The target is a cyclic nucleotide-binding domain-containing protein from Prevotellaceae.

Target sequence: MHTELQEHLLELPLFQGMSRNDLEQILSETKFRQLSFARGKVIVHEGETCNKLFFLVKGQITTTCHSDDKSYSITETLAAPNILQPERIFGLMQRYTRTFAAKTNCDLICLGKKEVMLMSDNYEIFRLNLLNIICTLSQRSDRQMWKLRPKGIRQKIARFIEERSLRPAGEKIVNIKMERLAEEISESRLNVSKALKAMNDEGIISLRRGEFCVHAFERMLM

Starting minibinder sequence: MKKSYLFIFMIDLRGNRLEAEIILNGKPYKLIFEDEDGDLTIEVFELKGGKYVPSDSVSKDQLIQVTKALIRMADLGSGKMYYFLSLFLESLKR

A model of the two together, with the target as the first chain:
């Protein structure tokens, strides 16, 4: 039990580099709550207070963001190992900004705020890992203001997705009418249709009525 | 016998070359990932006397683990790094 949990923890960025002795001590001293969610169950709701960290150790989850008028959405798949919005546990805005739900049956571990604080005090590597995670998220968030305008329509579509995505890589499902996407990126519907069809023919996306799936968003950026 | 111990000190991607400075099992290393037109290389350096010199003390299994760790950090902040490092992970696993 502890050995299997140790292996899962070591794959997570927050616990990487911690010694086995430290992990054994942590598991003996720290209240890790283990949770299971059946496919389709909501794990955390948007707006819920973030007073604990959730770690995905098995399975896949989705996270969805809707436009303010609910006319389009972007859904992202996150696979284990993963962590759910760790930047929300401290600071001035300590609420989840997205809903996370089980896409498959999922196993998670959670760690309360008090335990995060204690581990940060007692384990330098944990503290430095937390700083690296938060700094990385801040750096990604900051750069949008200064990016050059995309020149081509594929890059405009990629920018639209990137700006609305929680993560910079992975599977994205974009639920949007072609007319609305054209409006959002200031292109004609015909040009959007041609670009999406070309990407579908290349295997980068899969087109369906009212949506398209980007299989690996990091490849679309290349 | 030391436990596995990995900390990522620095990552920098410029064009076709990614440099990472890490601490692995308490020892500092520099890794250079380079993609020259599909020819993927990873060079490993260790710190001796204040200088990084070539090293053979990091095993292939350790390189796989380090590369996975770098990818997981990239998944938080940079799609370009994620894609770049993923090429190397696939190459290491064959």
């Amino acid at each position: 039990m502890h050995t299997e949990l140790q292996e899962h923890l070591l794959e997570l960025p927050l616990f990487q580099g911690m010694s086995r002795n430290d992990l054994e001590q942590i598991l003996s001293e720290t209240k890790f709550r283990q949770l299971s969610f059946a496919r389709g169950k909501v794990i955390v709701h948007e707006g819920e207070t973030c007073n604990k960290l959730f770690f995905l150790v098995k399975g896949q989850i989705t996270t969805t963001c809707h436009s303010d008028d609910k006319s389009y959405s972007i859904t992202e798949t996150l696979a284990a190992p993963n962590i759910l919005q760790p930047e929300r546990i401290f600071g001035l805005m300590q609420r989840y900004t997205r809903t996370f739900a089980a896409k498959t049956n999922c196993d998670l571990i959670c760690l309360g705020k008090k335990e995060v604080m204690l581990m940060s005090d007692n384990y330098e590597i944990f503290r430095l890992n937390l700083l690296n995670i938060i700094c990385t998220l801040s750096q990604r968030s900051d750069r949008q203001m200064w990016k050059l305008r995309p020149k081509g329509i594929r890059q405009k579509i990629a920018r639209f997705i990137e700006e609305r995505s929680l993560r910079p890589a992975g599977e994205k499902i974009v639920n949007i009418k072609m007319e609305r996407l054209a409006e959002e990126i200031s292109e004609s519907r015909l040009n959007v249709s041609k670009a999406l069809k070309a990407m579908n023919d290349e295997g980068i996306i899969s087109l369906r009525r009212g949506e398209f799936c980007v299989h690996a968003f990091e490849r679309m950026l290349m | 016998m030391k436990k596995s111990y990995l900390f990522i000190f620095m990552i920098d991607l410029r064009g076709n070359r990614l440099e990472a400075e890490i601490i692995l099992n308490g020892k500092p290393y520099k890794l250079i990932f380079e993609d020259e037109d599909g020819d993927l290389t990873i060079e490993v350096f260790e710190l001796k006397g204040g200088k990084y010199v070539p090293s053979d003390s990091v095993s292939k299994d350790q390189l796989i683990q380090v590369t996975k760790a770098l990818i997981r950090m990239a998944d938080l902040g940079s799609g370009k790094m994620y894609y770049f490092l993923s090429l190397f992970l696939e190459s290491l696993k064959r």

All structures and binding effects described here are computed predictions, not measurements.

The first variant is S4N/F7Y. In the starting binder, the initial reference, Ser4 grazes target residues Gly17 to Ser19, and Phe7, on the first strand, rests against target Leu128 and Asn132. Predicted binding is essentially unchanged, and the reference stays. Asn4 remains peripheral, while Tyr7 keeps both contacts and adds a hydrogen bond to target Asn132, which may only repay the cost of desolvating its hydroxyl.

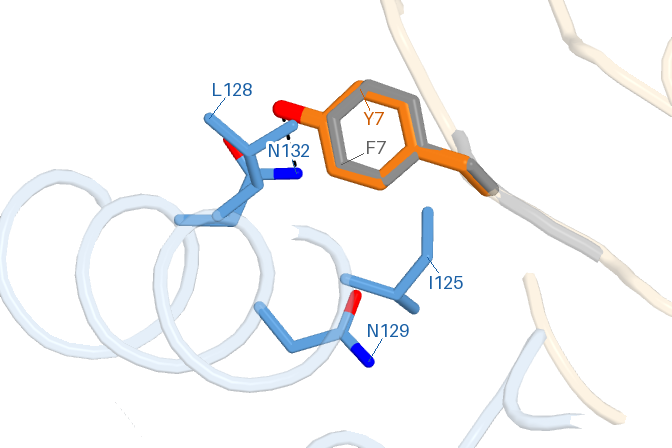
F7Y near target Leu128 and Asn132, with the old side chain gray, the new one orange and target residues blue. Here and below, any dashes link polar atoms that lie close in one sampled model; a bond that most other predictions lack is treated as absent in the text.

K3R/Y83F alters binder Lys3, a loop residue touching target Ser19, and Tyr83, which lies on the second helix against target Glu218, Arg219 and Met222. The variant is equivalent by the score and is not kept. Arg3 finds no lasting partner, but Phe83 preserves the tyrosine's contacts, suggesting that the hydroxyl is dispensable.

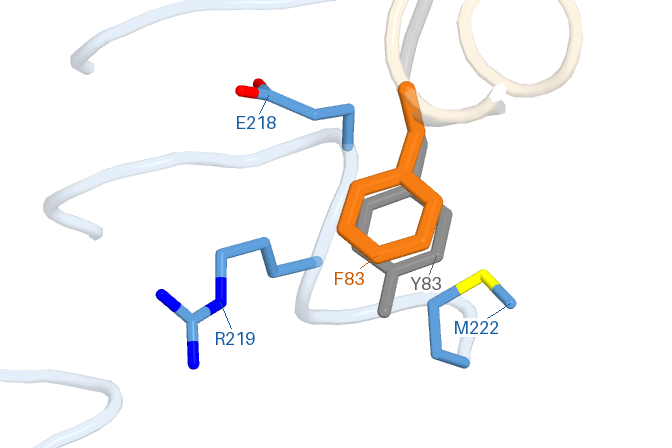
Y83F beside target Glu218, Arg219 and Met222.

R72W/A74S/Y83E changes binder Tyr83 along with two residues of the first helix. Arg72 contacts target Pro81 and Glu11, hydrogen-bonding to the latter's backbone, and Ala74 brushes target Pro168. This variant is predicted to bind far worse, and its complex cannot be modelled reliably. Losing the arginine's hydrogen bond or placing a carboxylate near target Glu218 could each contribute.

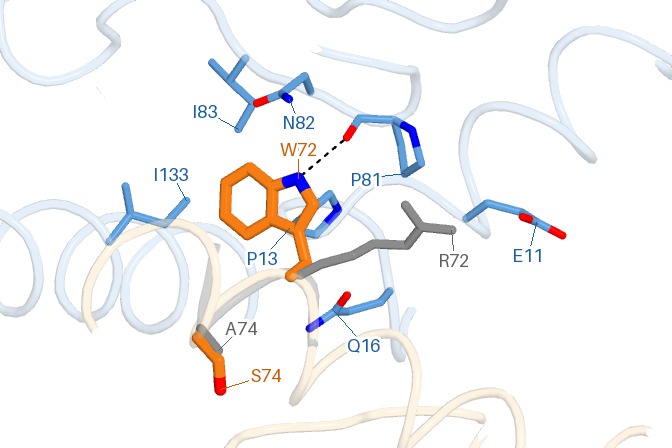
R72W/A74S with target Glu11, Gln16 and Pro81.

In L76V/Y82L, the binder residues replaced are Leu76, which sits on the first helix against target Ile133 and Leu137, and Tyr82, on the second helix against target Ala169 and Glu218. The pair is predicted to diminish binding sharply. No dependable binding geometry emerges, perhaps because the smaller side chains underfill both patches at once.

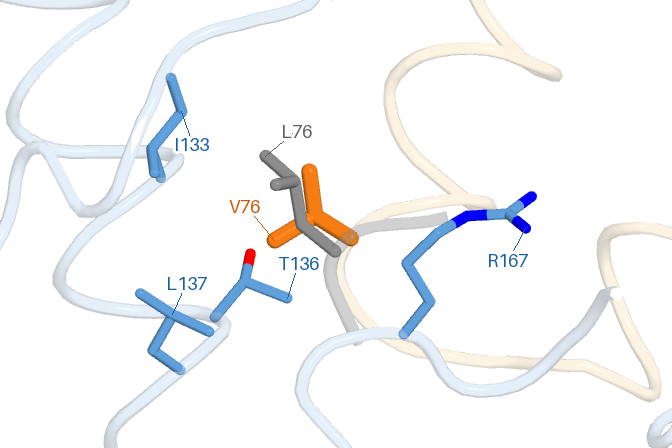
L76V near target Ile133, Leu137 and Arg167.

L6S/L76E combines another replacement of binder Leu76 with one at Leu6, whose backbone hydrogen-bonds to that of target Gly17. The variant is predicted to bind about as well as the reference, which is retained. Ser6 keeps the bond, as expected of a main-chain interaction. Glu76 still meets target Ile133 but not Leu137, and binder Met73 loses target Ile133. The contacts do not explain why these losses are tolerated.

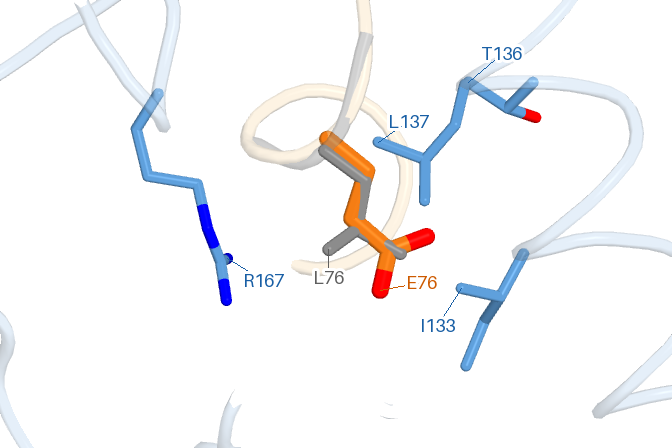
L76E with target Ile133, Leu137 and Arg167.

Y5R/F7I replaces two aromatic binder residues: Tyr5, in a loop against target Gly17 and Ile125, and Phe7, against target Leu128 and Asn132. Superior by the score, the variant becomes the reference. Arg5 forms a salt bridge with target Glu124, both new residues touch target Ile125, and Ile7 retains target Leu128. Binder Lys3 also gains target Leu10 and a salt bridge to Glu11, and the backbone of binder Ala69 bonds to target Gln16. The added charge pairing may explain the gain, although neither replacement is tested alone.

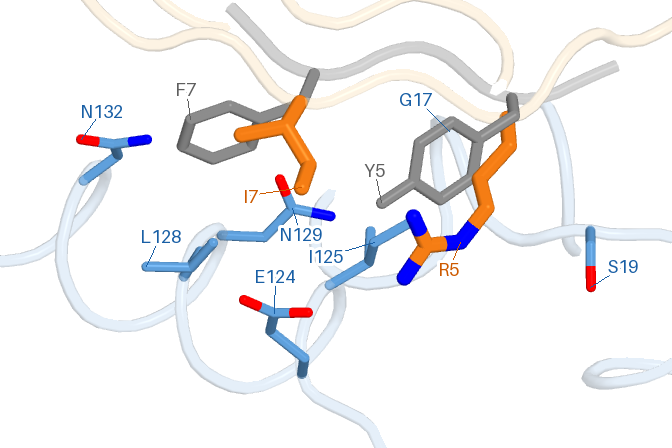
Y5R/F7I among target Gly17, Glu124, Ile125 and Leu128.

S4N/R5Y/G77A exchanges the salt-bridging binder Arg5 and two marginal loop residues, Ser4 near target Gly17 and Gly77 near target Thr136, Arg140 and Pro168. It is predicted to bind worse. Tyr5 lies against target Gly17, Met18 and Ile125, and Ala77 reaches target Arg140. These contacts apparently fail to offset several losses, including the salt bridges from binder Arg5 to target Glu124 and from binder Arg72 to target Glu11.

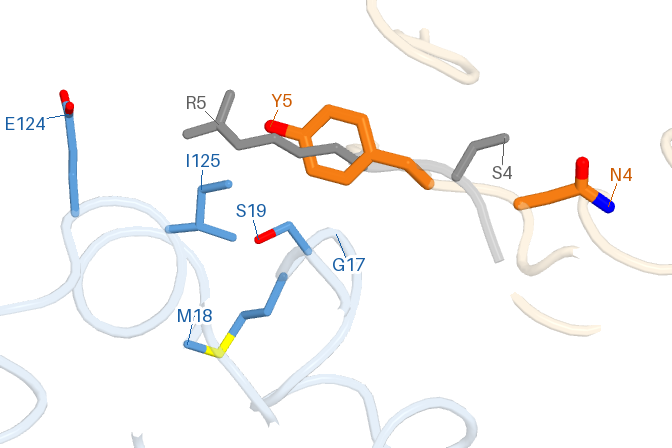
S4N/R5Y near target Gly17, Met18, Glu124 and Ile125.

M1G/Y82T affects binder Met1, whose backbone bonds to target Arg20, and Tyr82, the partner of target Ala169 and Glu218. By the score, the variant is greatly inferior. Gly1 disengages, while Thr82 keeps the tyrosine's partners. Binder Ile7, Ala69 and Arg72 each lose an interaction, so the lost terminal bond or the smaller side chain at 82 may unsettle the wider interface.

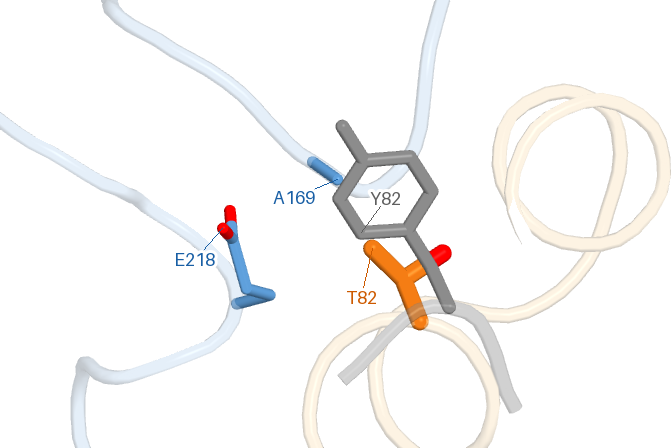
Y82T beside target Ala169 and Glu218.

The next variant is I7F/L76E/G79A. In the reference, Ile7 contacts target Ile125 and Leu128, Leu76 contacts target Ile133, Leu137 and Arg167, and Gly79 skims target Pro168 and Glu218. The replacements are predicted to diminish binding severely, and the binder cannot be placed with confidence. Phe7 and Glu76 coexist without penalty in L6S/L76E, so crowding by Ala79 or the different residues at binder positions 5 and 6 may matter here.

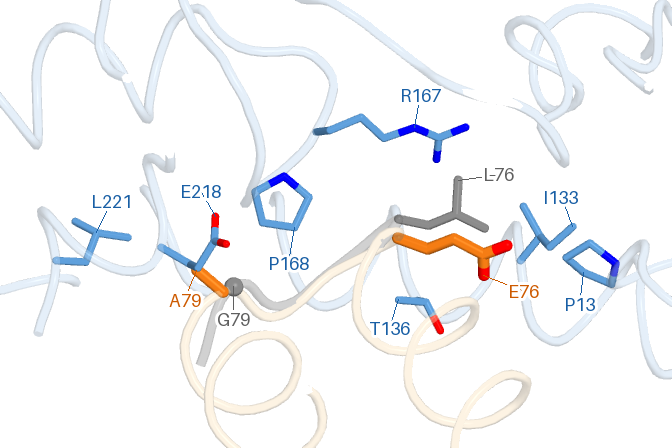
L76E/G79A with target Ile133, Arg167, Pro168 and Glu218.

L6I/L76Y changes binder Leu6, backbone-bonded to target Gly17, and Leu76, on the target patch of Ile133, Leu137 and Arg167. The pair is predicted to boost binding and is carried forward. Tyr76 covers the same patch and extends to target Ile83, while the Ile6 backbone bonds to target Gln16. Among other shifts, binder Arg5 trades target Ile125 for Gly17 and Met18, and binder Ile7 loses target Leu128. A ring plausibly fills the largely hydrophobic site more fully than leucine, though Ile6 may share the credit.

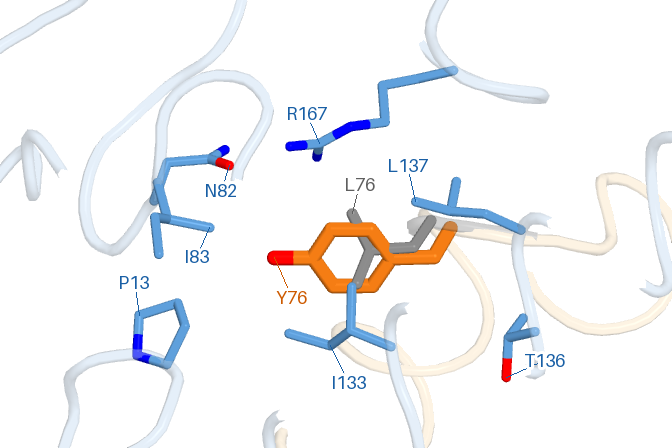
L76Y among target Ile83, Ile133, Leu137 and Arg167.

I7F/I22V/Y76F replaces binder Ile7, now against target Gly17 and Ile125, together with Ile22, which has no persistent target partner, and the newly installed Tyr76. This variant is predicted to bind better and takes over as the reference. Phe7 spans target Ile125, Leu128 and Asn129, and Phe76 keeps all the tyrosine's contacts. Broader coverage of the target helix and removal of a hydroxyl from nonpolar surroundings are both plausible causes. Val22 remains off the interface.

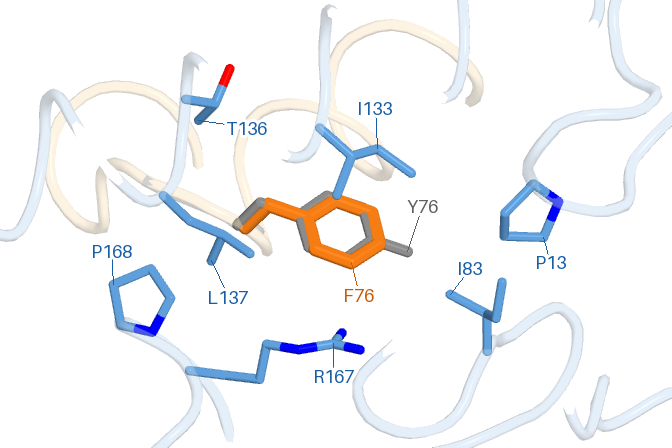
Y76F with target Ile83, Ile133, Leu137 and Arg167.

K3R/F7L/F76Y alters both of those phenylalanines and binder Lys3, which now lies along target Glu7, Leu10 and Glu11, with a salt bridge to Glu11 and a backbone hydrogen bond to target Arg20. The result is inferior by the score. Arg3 keeps the salt bridge but loses target Glu7 and Arg20, Leu7 touches only target Leu128, and Tyr76 misses target Ile83 this time. Thinner contact at any of these sites could be responsible.

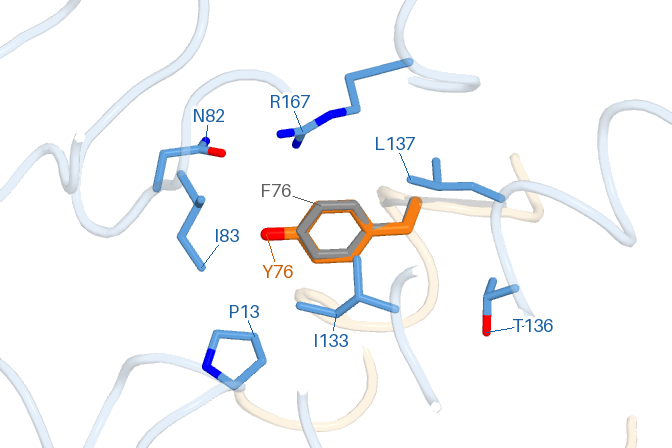
F76Y near target Ile83, Ile133, Leu137 and Arg167.

Y82H/Y83R exchanges the binder's adjacent tyrosines, which together cover target Ala169, Glu218, Arg219 and Met222. The variant is predicted to bind worse. His82 contacts target Pro168 and Ala169, and Arg83 only target Glu218. Binder Arg72 also loses target Pro81, and binder Asp75 its salt bridge with target Arg167. Despite its glutamate, this surface seems to prefer broad rings to more polar or basic side chains.

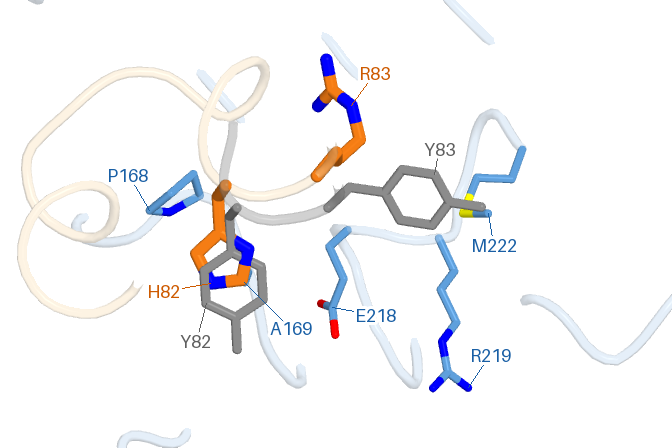
Y82H/Y83R beside target Ala169, Glu218, Arg219 and Met222.

I6L/F76L restores the starting leucines in place of binder Ile6, backbone-bonded to target Gln16, and Phe76, which reaches target Ile83. It is far inferior by the score. Leu6 makes only glancing contact, Leu76 falls short of target Ile83, and binder Lys3, Arg5 and Phe7 each lose an interaction. This mirrors L6I/L76Y and supports the value of the pair without separating its members.

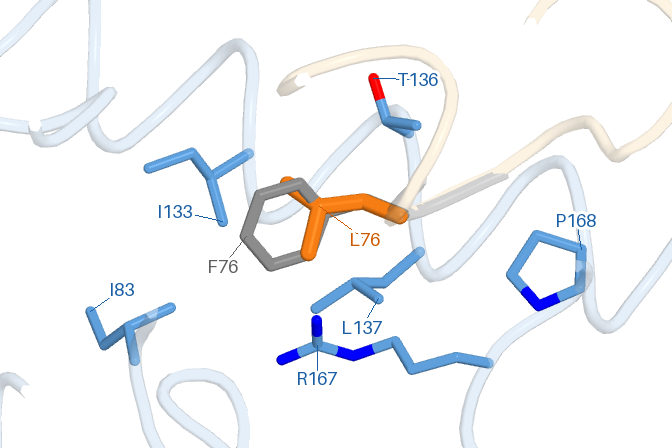
F76L among target Ile83, Ile133, Leu137 and Arg167.

K3V/D75I puts branched hydrocarbons at binder Lys3 and Asp75, which form salt bridges with target Glu11 and Arg167, respectively. Together they are predicted to diminish binding greatly. Val3 touches target Glu7 and Leu10 and makes backbone hydrogen bonds, while Ile75 leans on target Arg167 and Ala169. Both salt bridges are gone, and nonpolar contact appears to be a poor substitute.

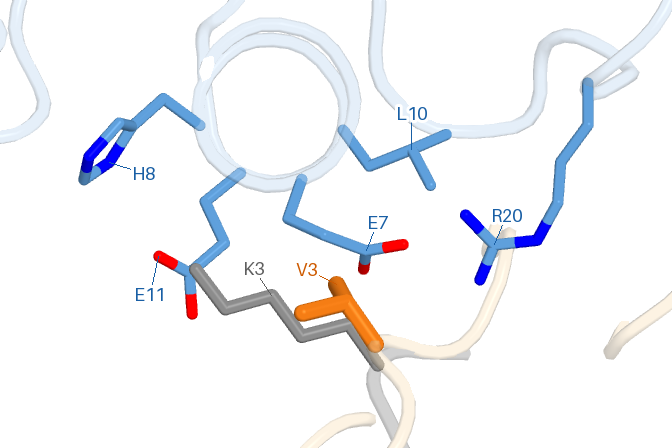
K3V near target Glu7, Leu10, Glu11 and Arg20.

D75S/Y82R replaces binder Asp75, paired with target Arg167, and Tyr82, against target Ala169 and Glu218. The variant is predicted to bind worse than the reference. Ser75 only grazes target Arg167 and Pro168, whereas Arg82 keeps target Ala169 and forms a salt bridge with Glu218. The new ion pair apparently does not make up for losing both the old one and the ring.

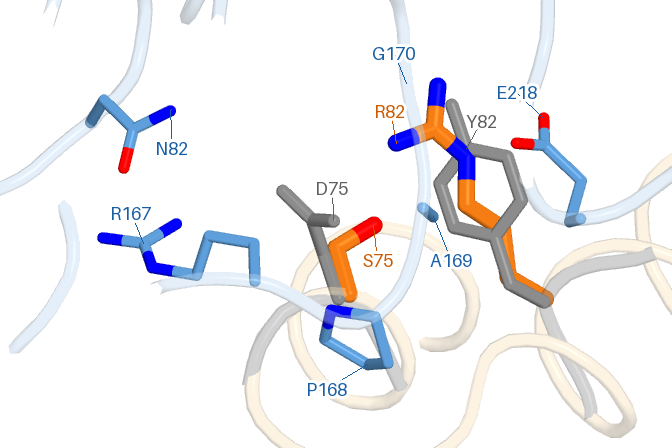
D75S/Y82R with target Arg167, Ala169 and Glu218.

R72Y/F76D changes binder Arg72, which now hydrogen-bonds to target Gln16 and touches Pro81, and Phe76, seated among target Ile83, Ile133, Leu137 and Arg167. It is predicted to bind much worse, and the model is too uncertain to assign contacts. A short carboxylate probably cannot supply the ring's hydrophobic surface, and losing the arginine may add to the cost.

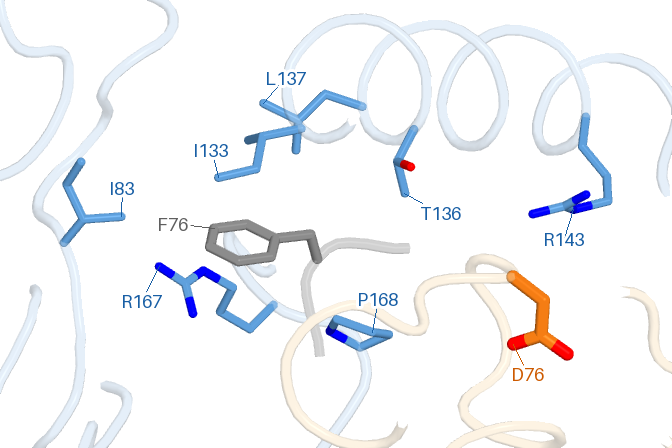
F76D, laid onto the reference pose, near target Ile83, Ile133, Leu137 and Arg167.

The best design overall is the reference established by I7F/I22V/Y76F. It differs from the start by Y5R/L6I/I22V/L76F, is predicted to bind far better, and has a confidently modelled interface.

Final sequence: MKKSRIFIFMIDLRGNRLEAEVILNGKPYKLIFEDEDGDLTIEVFELKGGKYVPSDSVSKDQLIQVTKALIRMADFGSGKMYYFLSLFLESLKR

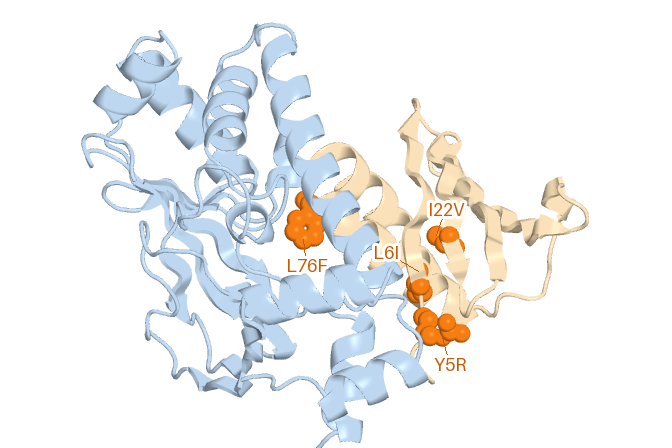
The whole final complex, with the target pale blue, the binder pale orange and side chains that differ from the start as orange spheres.

The predictions favor a binder with an aromatic residue at 76, phenylalanine in the best design, against target Ile83, Ile133, Leu137 and Arg167, and with binder Met73 alongside on target Asn132, Ile133 and Thr136. On the first strand, they favor Ile6 in combination with that ring and a hydrophobic residue at 7, where phenylalanine covers target Ile125, Leu128 and Asn129. The backbones of binder Ile6 and Ile8 bond to target Gln16 and Asn132. Large rings are preferred at binder positions 82 and 83, over target Ala169, Glu218, Arg219 and Met222, although the hydroxyl at 83 appears optional.

Around this core, the favored binder pairs Lys3 with target Glu11, Asp75 with target Arg167 and Arg72 with target Gln16. Its Arg5 lies along target Leu10 and Gly17 to Ser19, without the earlier salt bridge. Because every variant combines replacements, these preferences are inferences. The predictions generally disfavor removing the charges at binder positions 3, 72 and 75, exchanging the large rings at 82 and 83 for smaller or charged side chains, and giving up the ring at 76 for an aliphatic or acidic residue.